The starting design is a helical minibinder of 92 residues that rests mainly its second and third helices against ferredoxin. All structures and binding outcomes here are computed by a model, and none is measured.

Target: MKVYTMVDQETCISCGACGASAPDLFDYNDEGLSYFIGDNNEGNTPIDEELLEDLEDAIDGCPTDSIKKSSEAFHGDPANEHSVSI

Starting design: SPSPREVLEAAVEMQARVMEALSDRQFDLIAKRAEKYRREGDRETMYAHFKAMAKLAGYDVDEFSEEEVDEMLDEFIERHAEILERIRRRRQ

Predicted starting complex, target first:
Amino acid sequence: MKVYTMVDQETCISCGACGASAPDLFDYNDEGLSYFIGDNNEGNTPIDEELLEDLEDAIDGCPTDSIKKSSEAFHGDPANEHSVSI
Amino acid sequence: SPSPREVLEAAVEMQARVMEALSDRQFDLIAKRAEKYRREGDRETMYAHFKAMAKLAGYDVDEFSEEEVDEMLDEFIERHAEILERIRRRRQ
Repeated sequence: MKVYTMVDQETCISCGACGASAPDLFDYNDEGLSYFIGDNNEGNTPIDEELLEDLEDAIDGCPTDSIKKSSEAFHGDPANEHSVSI
Repeated sequence: SPSPREVLEAAVEMQARVMEALSDRQFDLIAKRAEKYRREGDRETMYAHFKAMAKLAGYDVDEFSEEEVDEMLDEFIERHAEILERIRRRRQ
């Protein structure tokens, strides 16, 4: 089963938590908004299995629920979230 | 059970750790947005920052009364700004 992620940048408040929890998954763009490093926030590149725990930590720590996970690719739209158990 | 003081101090320490771990570029970008929120008086967003730092430190601020959270948040906002200023001065 593949797991995808991306950040909803409309709700991100740039608190720094996700970069602390998952530095290999999330960075910050020129506006200070979080983004998924793997494909520049398109959400079309599956997460390496070894990083799934970090992803869960980042999701749990996001105060605005801006970090999304899905069993299907997002195609750049955070609303394309499909249930997945990690 | 943790006291409000313990939670506040843990959140402040966590904020410092998070900010210290950022690259110079990341710090500049994030500090700029935090300064904007503080300057605009956006307490709801600053509360979300406080909640995130407390949660990373292992605490749930929702277990406290609104009065307790409001008092913790007032001090968190001040110390958040102080920590960002210290880190900015130390970096180039």

The binder's second helix lies along target Asp27 to Leu33 and reaches target Ser14. Its third helix covers target Ile13, Cys15, Ala17 and Pro63, while its first contributes Val18 against target Gly16. This design is the current lead until a trial improves on it. Every swap is in the binder, and target residues are marked as such.

Problem: His49, in the third helix, rests against target Ile13 and Cys15. If I introduce threonine in its place, does predicted binding go down?

Solution: No, it holds steady, and the lead is unchanged. Threonine only grazes those residues, while binder Tyr37 gains a hydrogen bond to the target Ile13 backbone, perhaps compensating.

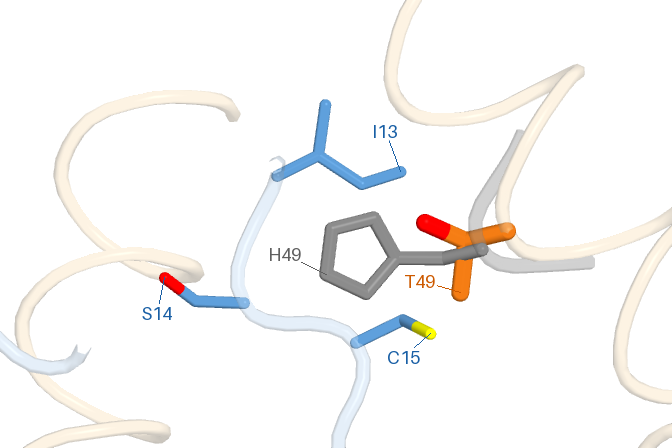
Threonine (orange) in place of His49 (gray), beside target Ile13, Ser14 and Cys15 (blue). These views use one predicted model apiece and draw its polar contacts as dashes; the text follows the consensus of the predictions, so the two can differ.

Problem: A variant has alanine in place of Gln26, lysine in place of Tyr37, tyrosine in place of Thr45 and arginine in place of Met53. Gln26 hydrogen-bonds to target Asp27 and touches target Tyr28, Tyr37 grazes target Ile13, Thr45 sits against it, and Met53 meets target Ala17. Does the variant hold on as well as before?

Solution: No, it is predicted to hold less well. Alanine loses the hydrogen bond, a possible cost that new bonds from tyrosine and arginine to the target backbone at Ile13 and Cys15 may not repay.

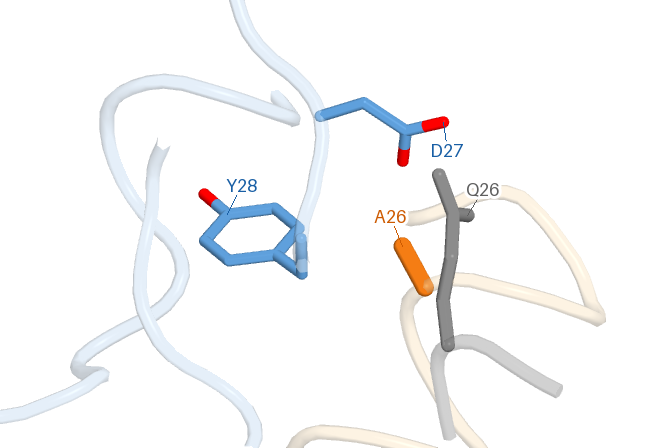
Alanine in place of Gln26, beside target Asp27 and Tyr28.

Problem: Take valine in place of Gln26, alanine in place of Tyr37, valine in place of His49 and arginine in place of Lys51. Gln26 bonds to target Asp27, Tyr37 and His49 border target Ile13, and Lys51 has no lasting contact. Does the binder stick better?

Solution: No, modelled binding worsens. Val49 and Arg51 only skim the target, and Ala37 falls short of it. The bond to target Asp27 disappears again, a plausible but unisolated cause.

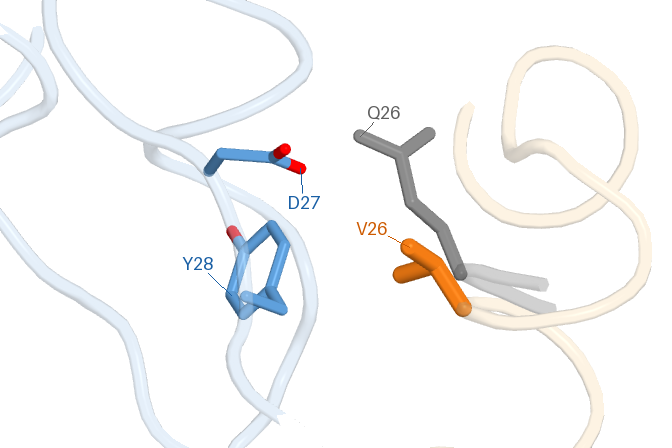
Valine in place of Gln26, beside target Asp27 and Tyr28.

Problem: Ala48, in the third helix, touches target Pro63. Would tyrosine in its place make the binder better?

Solution: Probably, yes, and this variant becomes the current lead. Tyrosine keeps target Pro63 and reaches target Thr64. Aromatic rings often sit well against proline, so broader coverage of this loop may explain the predicted gain.

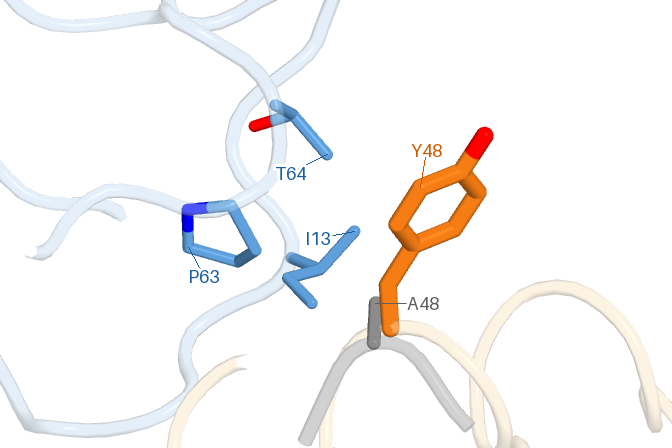
Tyrosine in place of Ala48, near target Pro63 and Thr64.

Problem: Consider arginine in place of Met19, alanine in place of Leu22, and phenylalanine in place of both Tyr37 and Ala52. Met19 grazes target Cys15, Leu22 has no stable partner, Tyr37 skims target Cys12 and Ile13, and Ala52 meets target Pro63. Is this likely to strengthen binding?

Solution: No, it probably weakens it greatly, and no reliable bound arrangement emerges. A ring at position 52 may crowd the target, though any of the swaps could contribute.

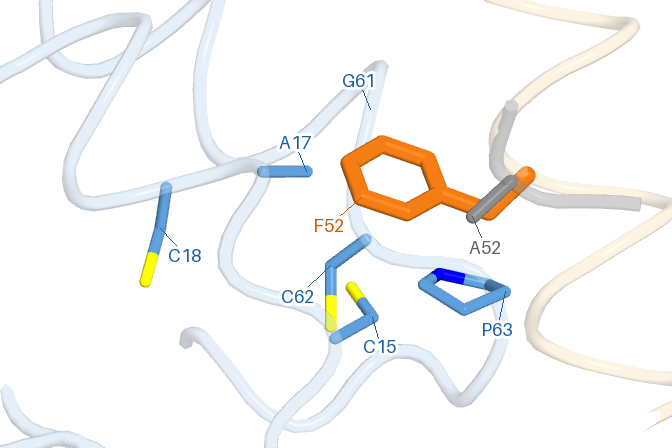
Phenylalanine in place of Ala52, overlaid on the earlier design's pose near target Cys15, Gly61 and Pro63.

Problem: Tyr48 covers target Pro63 and Thr64. If I put serine in its place, does predicted binding go down?

Solution: Yes, it drops, so tyrosine stays. Serine touches only the proline, which suggests that the ring's reach helps in this design.

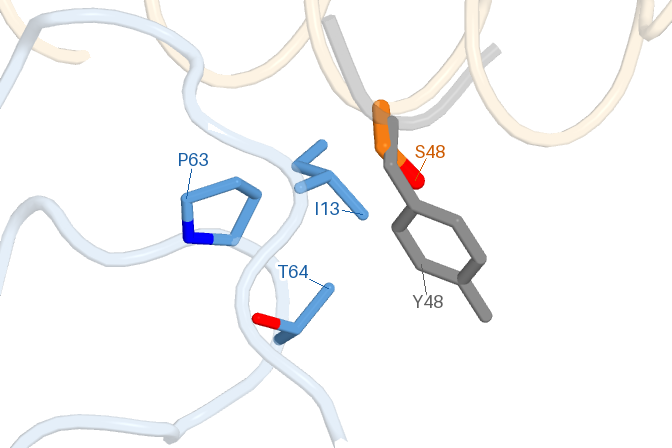
Serine in place of Tyr48, near target Pro63 and Thr64.

Problem: In the current lead, Val18 sits against target Gly16 and Ala20. With asparagine in its place, does the binder hold on as well?

Solution: No, its predicted hold is weaker. Asparagine keeps only target Ala20, and binder Tyr48 loses target Pro63 and Thr64. A polar amide probably suits this small nonpolar patch poorly.

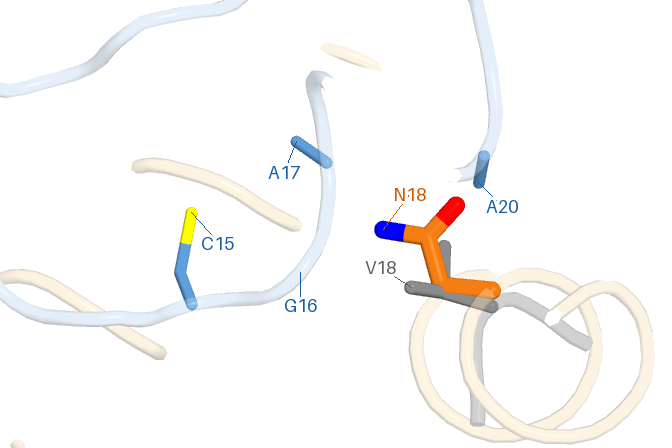
Asparagine in place of Val18, near target Gly16 and Ala20.

Problem: Does methionine in place of Val18, against the same target Gly16 and Ala20, make the binder stick better?

Solution: No, computed binding is worse. Methionine keeps both contacts and adds target Ala17, so contacts alone do not explain the result. Its long, flexible chain may fit less neatly.

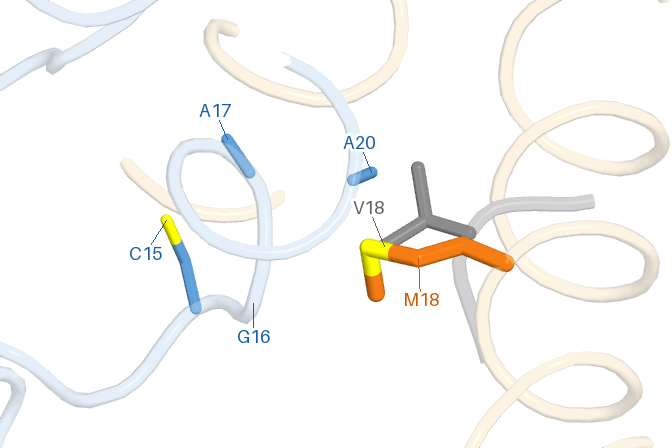
Methionine in place of Val18, near target Gly16, Ala17 and Ala20.

Problem: Arg25 forms a salt bridge with target Asp27, Arg33 hydrogen-bonds to target Ser14 and Glu31, and Ala52 touches target Pro63. Would lysine in place of Arg25, glutamate in place of Arg33 and arginine in place of Ala52 make the binder better?

Solution: Probably not; it looks far worse, and the model cannot place it with confidence. Glutamate may be repelled by the acidic stretch around target Glu31, and arginine may be too bulky at position 52.

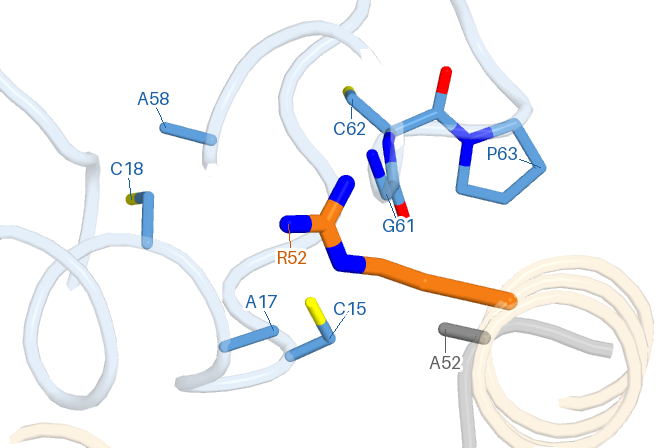
Arginine in place of Ala52, near target Cys15, Gly61 and Pro63.

Problem: Is alanine in place of Val18, the neighbour of target Gly16 and Ala20, likely to strengthen binding?

Solution: No, it probably weakens it. Alanine merely brushes target Ala20. With smaller, longer and polar replacements all faring worse, valine's compact branched shape seems to match this spot.

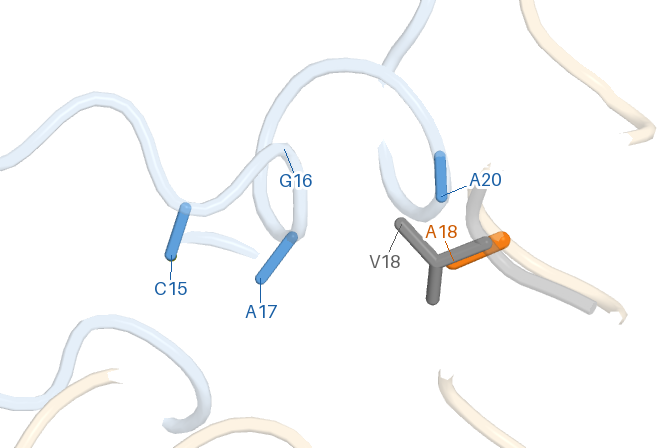
Alanine in place of Val18, near target Gly16 and Ala20.

Problem: Arg5 has no regular contact, Leu29 touches target Asp30, and His49 meets target Ile13 and Cys15, bonding to the former's backbone. If I introduce glutamate in place of Arg5, alanine in place of Leu29 and glutamine in place of His49, does predicted binding go down?

Solution: No, it goes up, and all three swaps enter the current lead. Alanine still touches target Asp30, and glutamine bonds to the target Cys15 backbone. Some contacts elsewhere are lost, so the source of the gain is unclear.

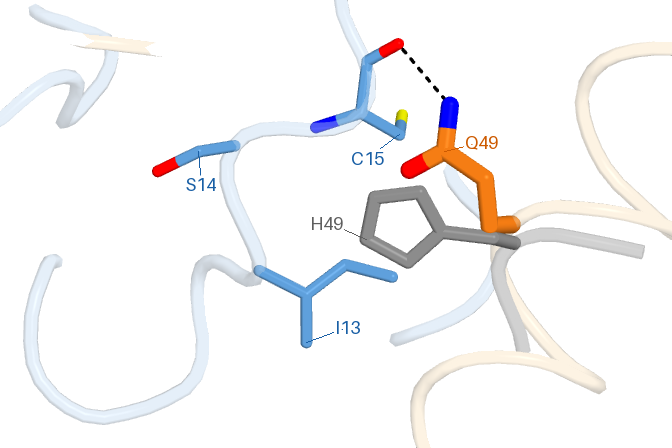
Glutamine in place of His49, beside target Ile13, Ser14 and Cys15.

Problem: A variant has leucine in place of Ala29, isoleucine in place of Tyr37 and leucine in place of Lys55. Ala29 touches target Asp30, Tyr37 skims target Cys12 and Ile13, and Lys55 makes a salt bridge and backbone hydrogen bond with target Asp60. Does it hold on as well?

Solution: No, it is expected to hold less well. Leu29 spreads over target Tyr28 to Asp30 and Leu55 meets target Gly61, but the links to target Asp60 vanish, as does Gln49's backbone bond. Those polar losses may outweigh the added packing.

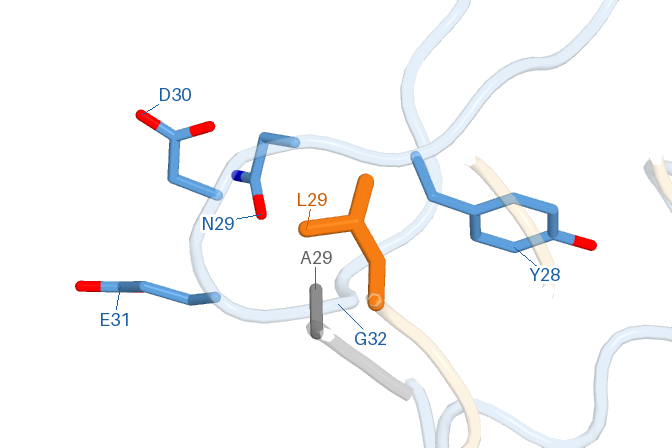
Leucine in place of Ala29, beside target Tyr28, Asn29 and Asp30.

Problem: Take glutamine in place of Ala34, threonine in place of Tyr37, alanine in place of Tyr48 and tryptophan in place of Phe76. Ala34 and Phe76 lack lasting target contacts, Tyr37 grazes target Cys12 and Ile13, and Tyr48 covers target Pro63 and Thr64. Does the binder stick better?

Solution: Yes, predicted binding improves, and all four swaps are carried forward. Gln34 bonds from the second helix to the target Ser14 backbone, and binder Arg33 regains its bond to the target Glu31 backbone. These may outweigh losing target Thr64 and Gln49's grip on target Cys15, though no swap is isolated. Thr37 and Trp76 make no consistent target contact.

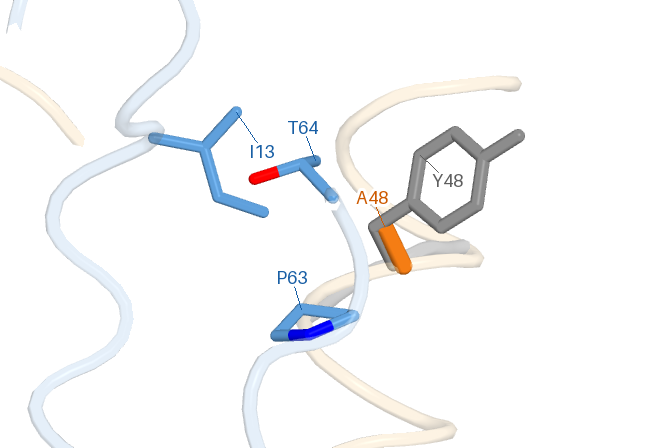
Alanine in place of Tyr48, near target Pro63 and Thr64.

Problem: Ala29 touches target Asp30, Gln34 bonds to target Ser14, Gln49 grazes target Ile13 and Cys15, and His80 has no target partner. Would leucine in place of Ala29, arginine in place of Gln34, asparagine in place of Gln49 and glutamate in place of His80 make the binder better?

Solution: Probably not; the prediction is far worse. Leucine broadens its contact and arginine bonds to the target backbone at Ser14 and Cys15, but binder Ala48, Ala52 and Met53 each lose packing. The third helix may be unseated.

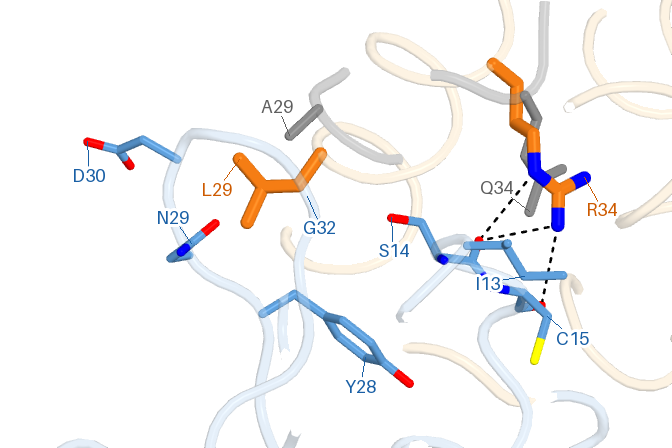
Leucine in place of Ala29 and arginine in place of Gln34, near target Ser14, Cys15 and Asp30.

Problem: Ala29 meets target Asp30, Ile30 lies against target Tyr28 and Gly32, and Gln49 skims target Ile13 and Cys15. Is combining arginine in place of Ala29, aspartate in place of Ile30 and methionine in place of Gln49 likely to strengthen binding?

Solution: No, it probably weakens it sharply. Arginine gains a salt bridge with target Asp30 and methionine meets target Ile13, but binder Gln26 loses its hydrogen bond and the third helix sheds contacts. Burying aspartate's charge against target Tyr28 may be costly.

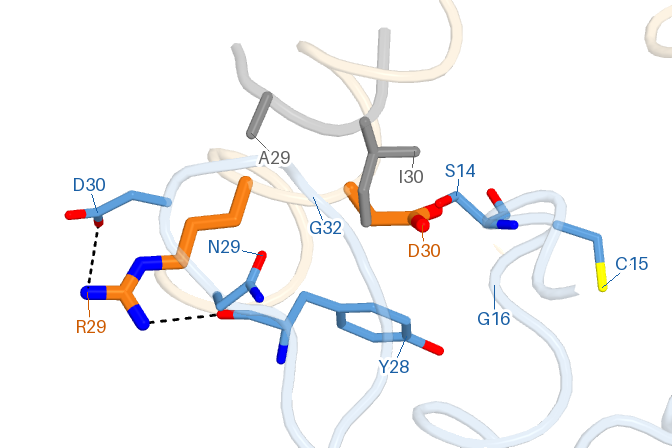
Arginine in place of Ala29 and aspartate in place of Ile30, near target Ser14, Tyr28 and Asp30.

Problem: Suppose I introduce tryptophan in place of Val18, tyrosine in place of Gln26, isoleucine in place of Thr45 and valine in place of Ala48. The old residues meet target Gly16, Asp27, Ile13 and Pro63, respectively. Does predicted binding go down?

Solution: Yes, it drops steeply, leaving no trustworthy complex to inspect. Tryptophan may overfill valine's spot, and tyrosine may disrupt the bond to target Asp27.

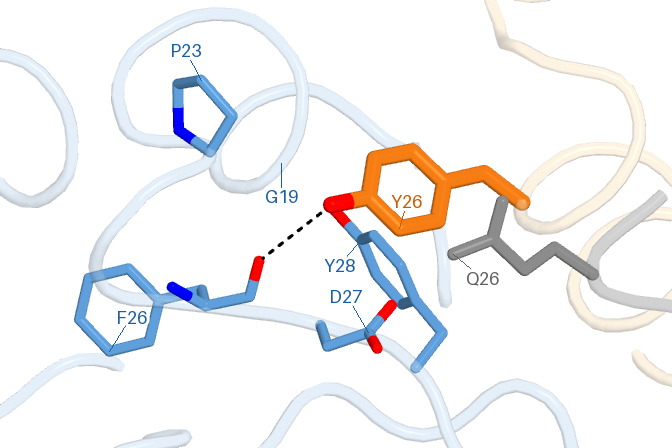
Tyrosine in place of Gln26, near target Phe26, Asp27 and Tyr28.

Problem: Thr45, in the third helix, rests on target Ile13. With tyrosine in its place, does the binder hold on as well?

Solution: No, its modelled hold weakens. Tyrosine keeps that contact and adds a backbone hydrogen bond, while binder Arg33 trades its bond to target Glu31 for one to target Cys12 and leaves target Leu33. The larger ring may disturb that neighbouring network.

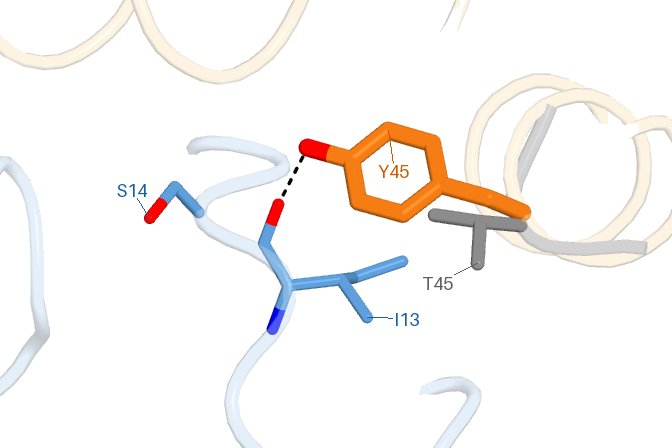
Tyrosine in place of Thr45, beside target Ile13 and Ser14.

Problem: Ala29 touches target Asp30, Thr45 rests on target Ile13, and Gln49 grazes target Ile13 and Cys15. Do leucine in place of Ala29, aspartate in place of Thr45 and histidine in place of Gln49 make the binder stick better?

Solution: No, computed binding is far worse. Leucine widens its contact and histidine bonds to the target Ile13 backbone, but aspartate finds no partner, and binder Ala48 and Met53 lose their packing. A charge beside the nonpolar isoleucine may help loosen the third helix.

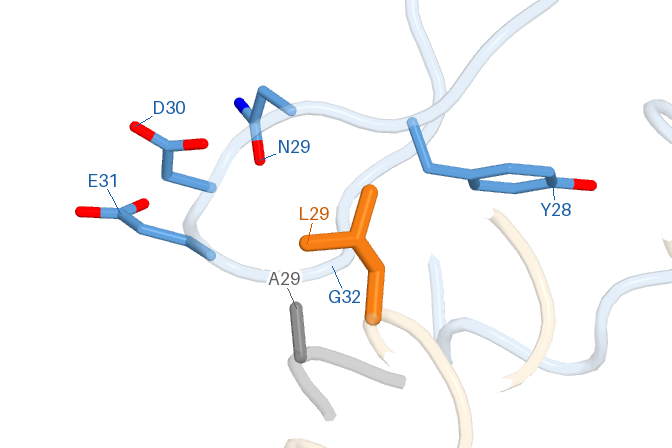
Leucine in place of Ala29, near target Tyr28, Asn29 and Asp30.

Problem: Gln49 lightly brushes target Ile13 and Cys15. Is leucine in its place likely to strengthen binding?

Solution: No, it is probably neutral, and glutamine stays. Leucine settles against both residues, but binder Ala29 loses target Asp30 and binder Arg33 loses its bond to target Glu31. The gains and losses may cancel.

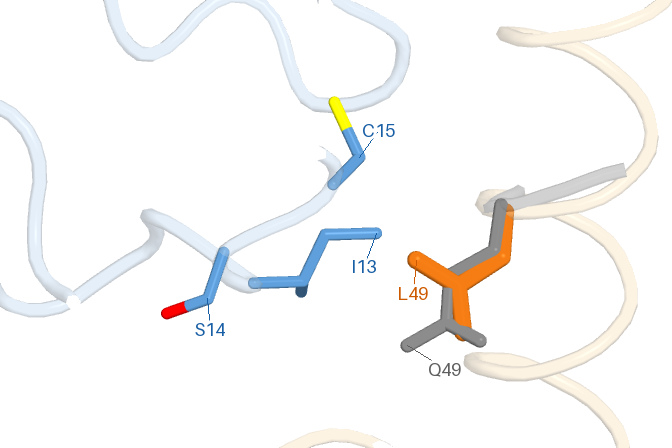
Leucine in place of Gln49, beside target Ile13, Ser14 and Cys15.

The best design overall is: SPSPEEVLEAAVEMQARVMEALSDRQFDAIAKRQEKTRREGDRETMYAQFKAMAKLAGYDVDEFSEEEVDEMLDEWIERHAEILERIRRRRQ

It carries glutamate in place of Arg5, alanine in place of Leu29, glutamine in place of both Ala34 and His49, threonine in place of Tyr37 and tryptophan in place of Phe76, with position 48 back at alanine. It is predicted to bind far better than the start, through a confidently modelled interface.

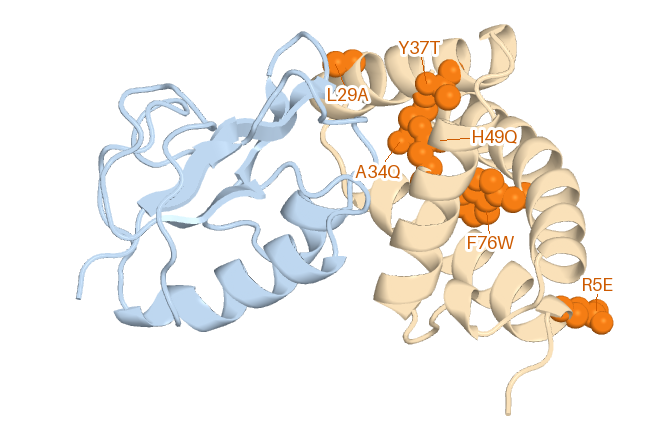
The final complex, with the target pale blue, the binder pale orange and side chains that differ from the start as orange spheres.

Against this target, the predictions favor a second helix rich in hydrogen-bond donors: Gln26 for target Asp27, Arg33 for target Ser14 and Glu31, and Gln34 for the target Ser14 backbone. Beside them, they favor small Ala29 and nonpolar Ile30. In the third helix, they favor small Ala52 near target Pro63, nonpolar Met53 and Leu56 on target Ala17, and positive Lys55 by target Asp60. These preferences rest on grouped swaps or, for Leu56, on contacts alone.

Single swaps give clearer support for compact valine at binder position 18, against target Gly16, and for threonine over tyrosine at 45, against target Ile13. Position 49 tolerates varied side chains, and tyrosine at 48 helps in one setting without being essential. The predictions disfavor combinations that put bulk at 18 or 52, or negative charge at 30, 33 or 45, and they do not reward new contacts that come with a loosened third helix.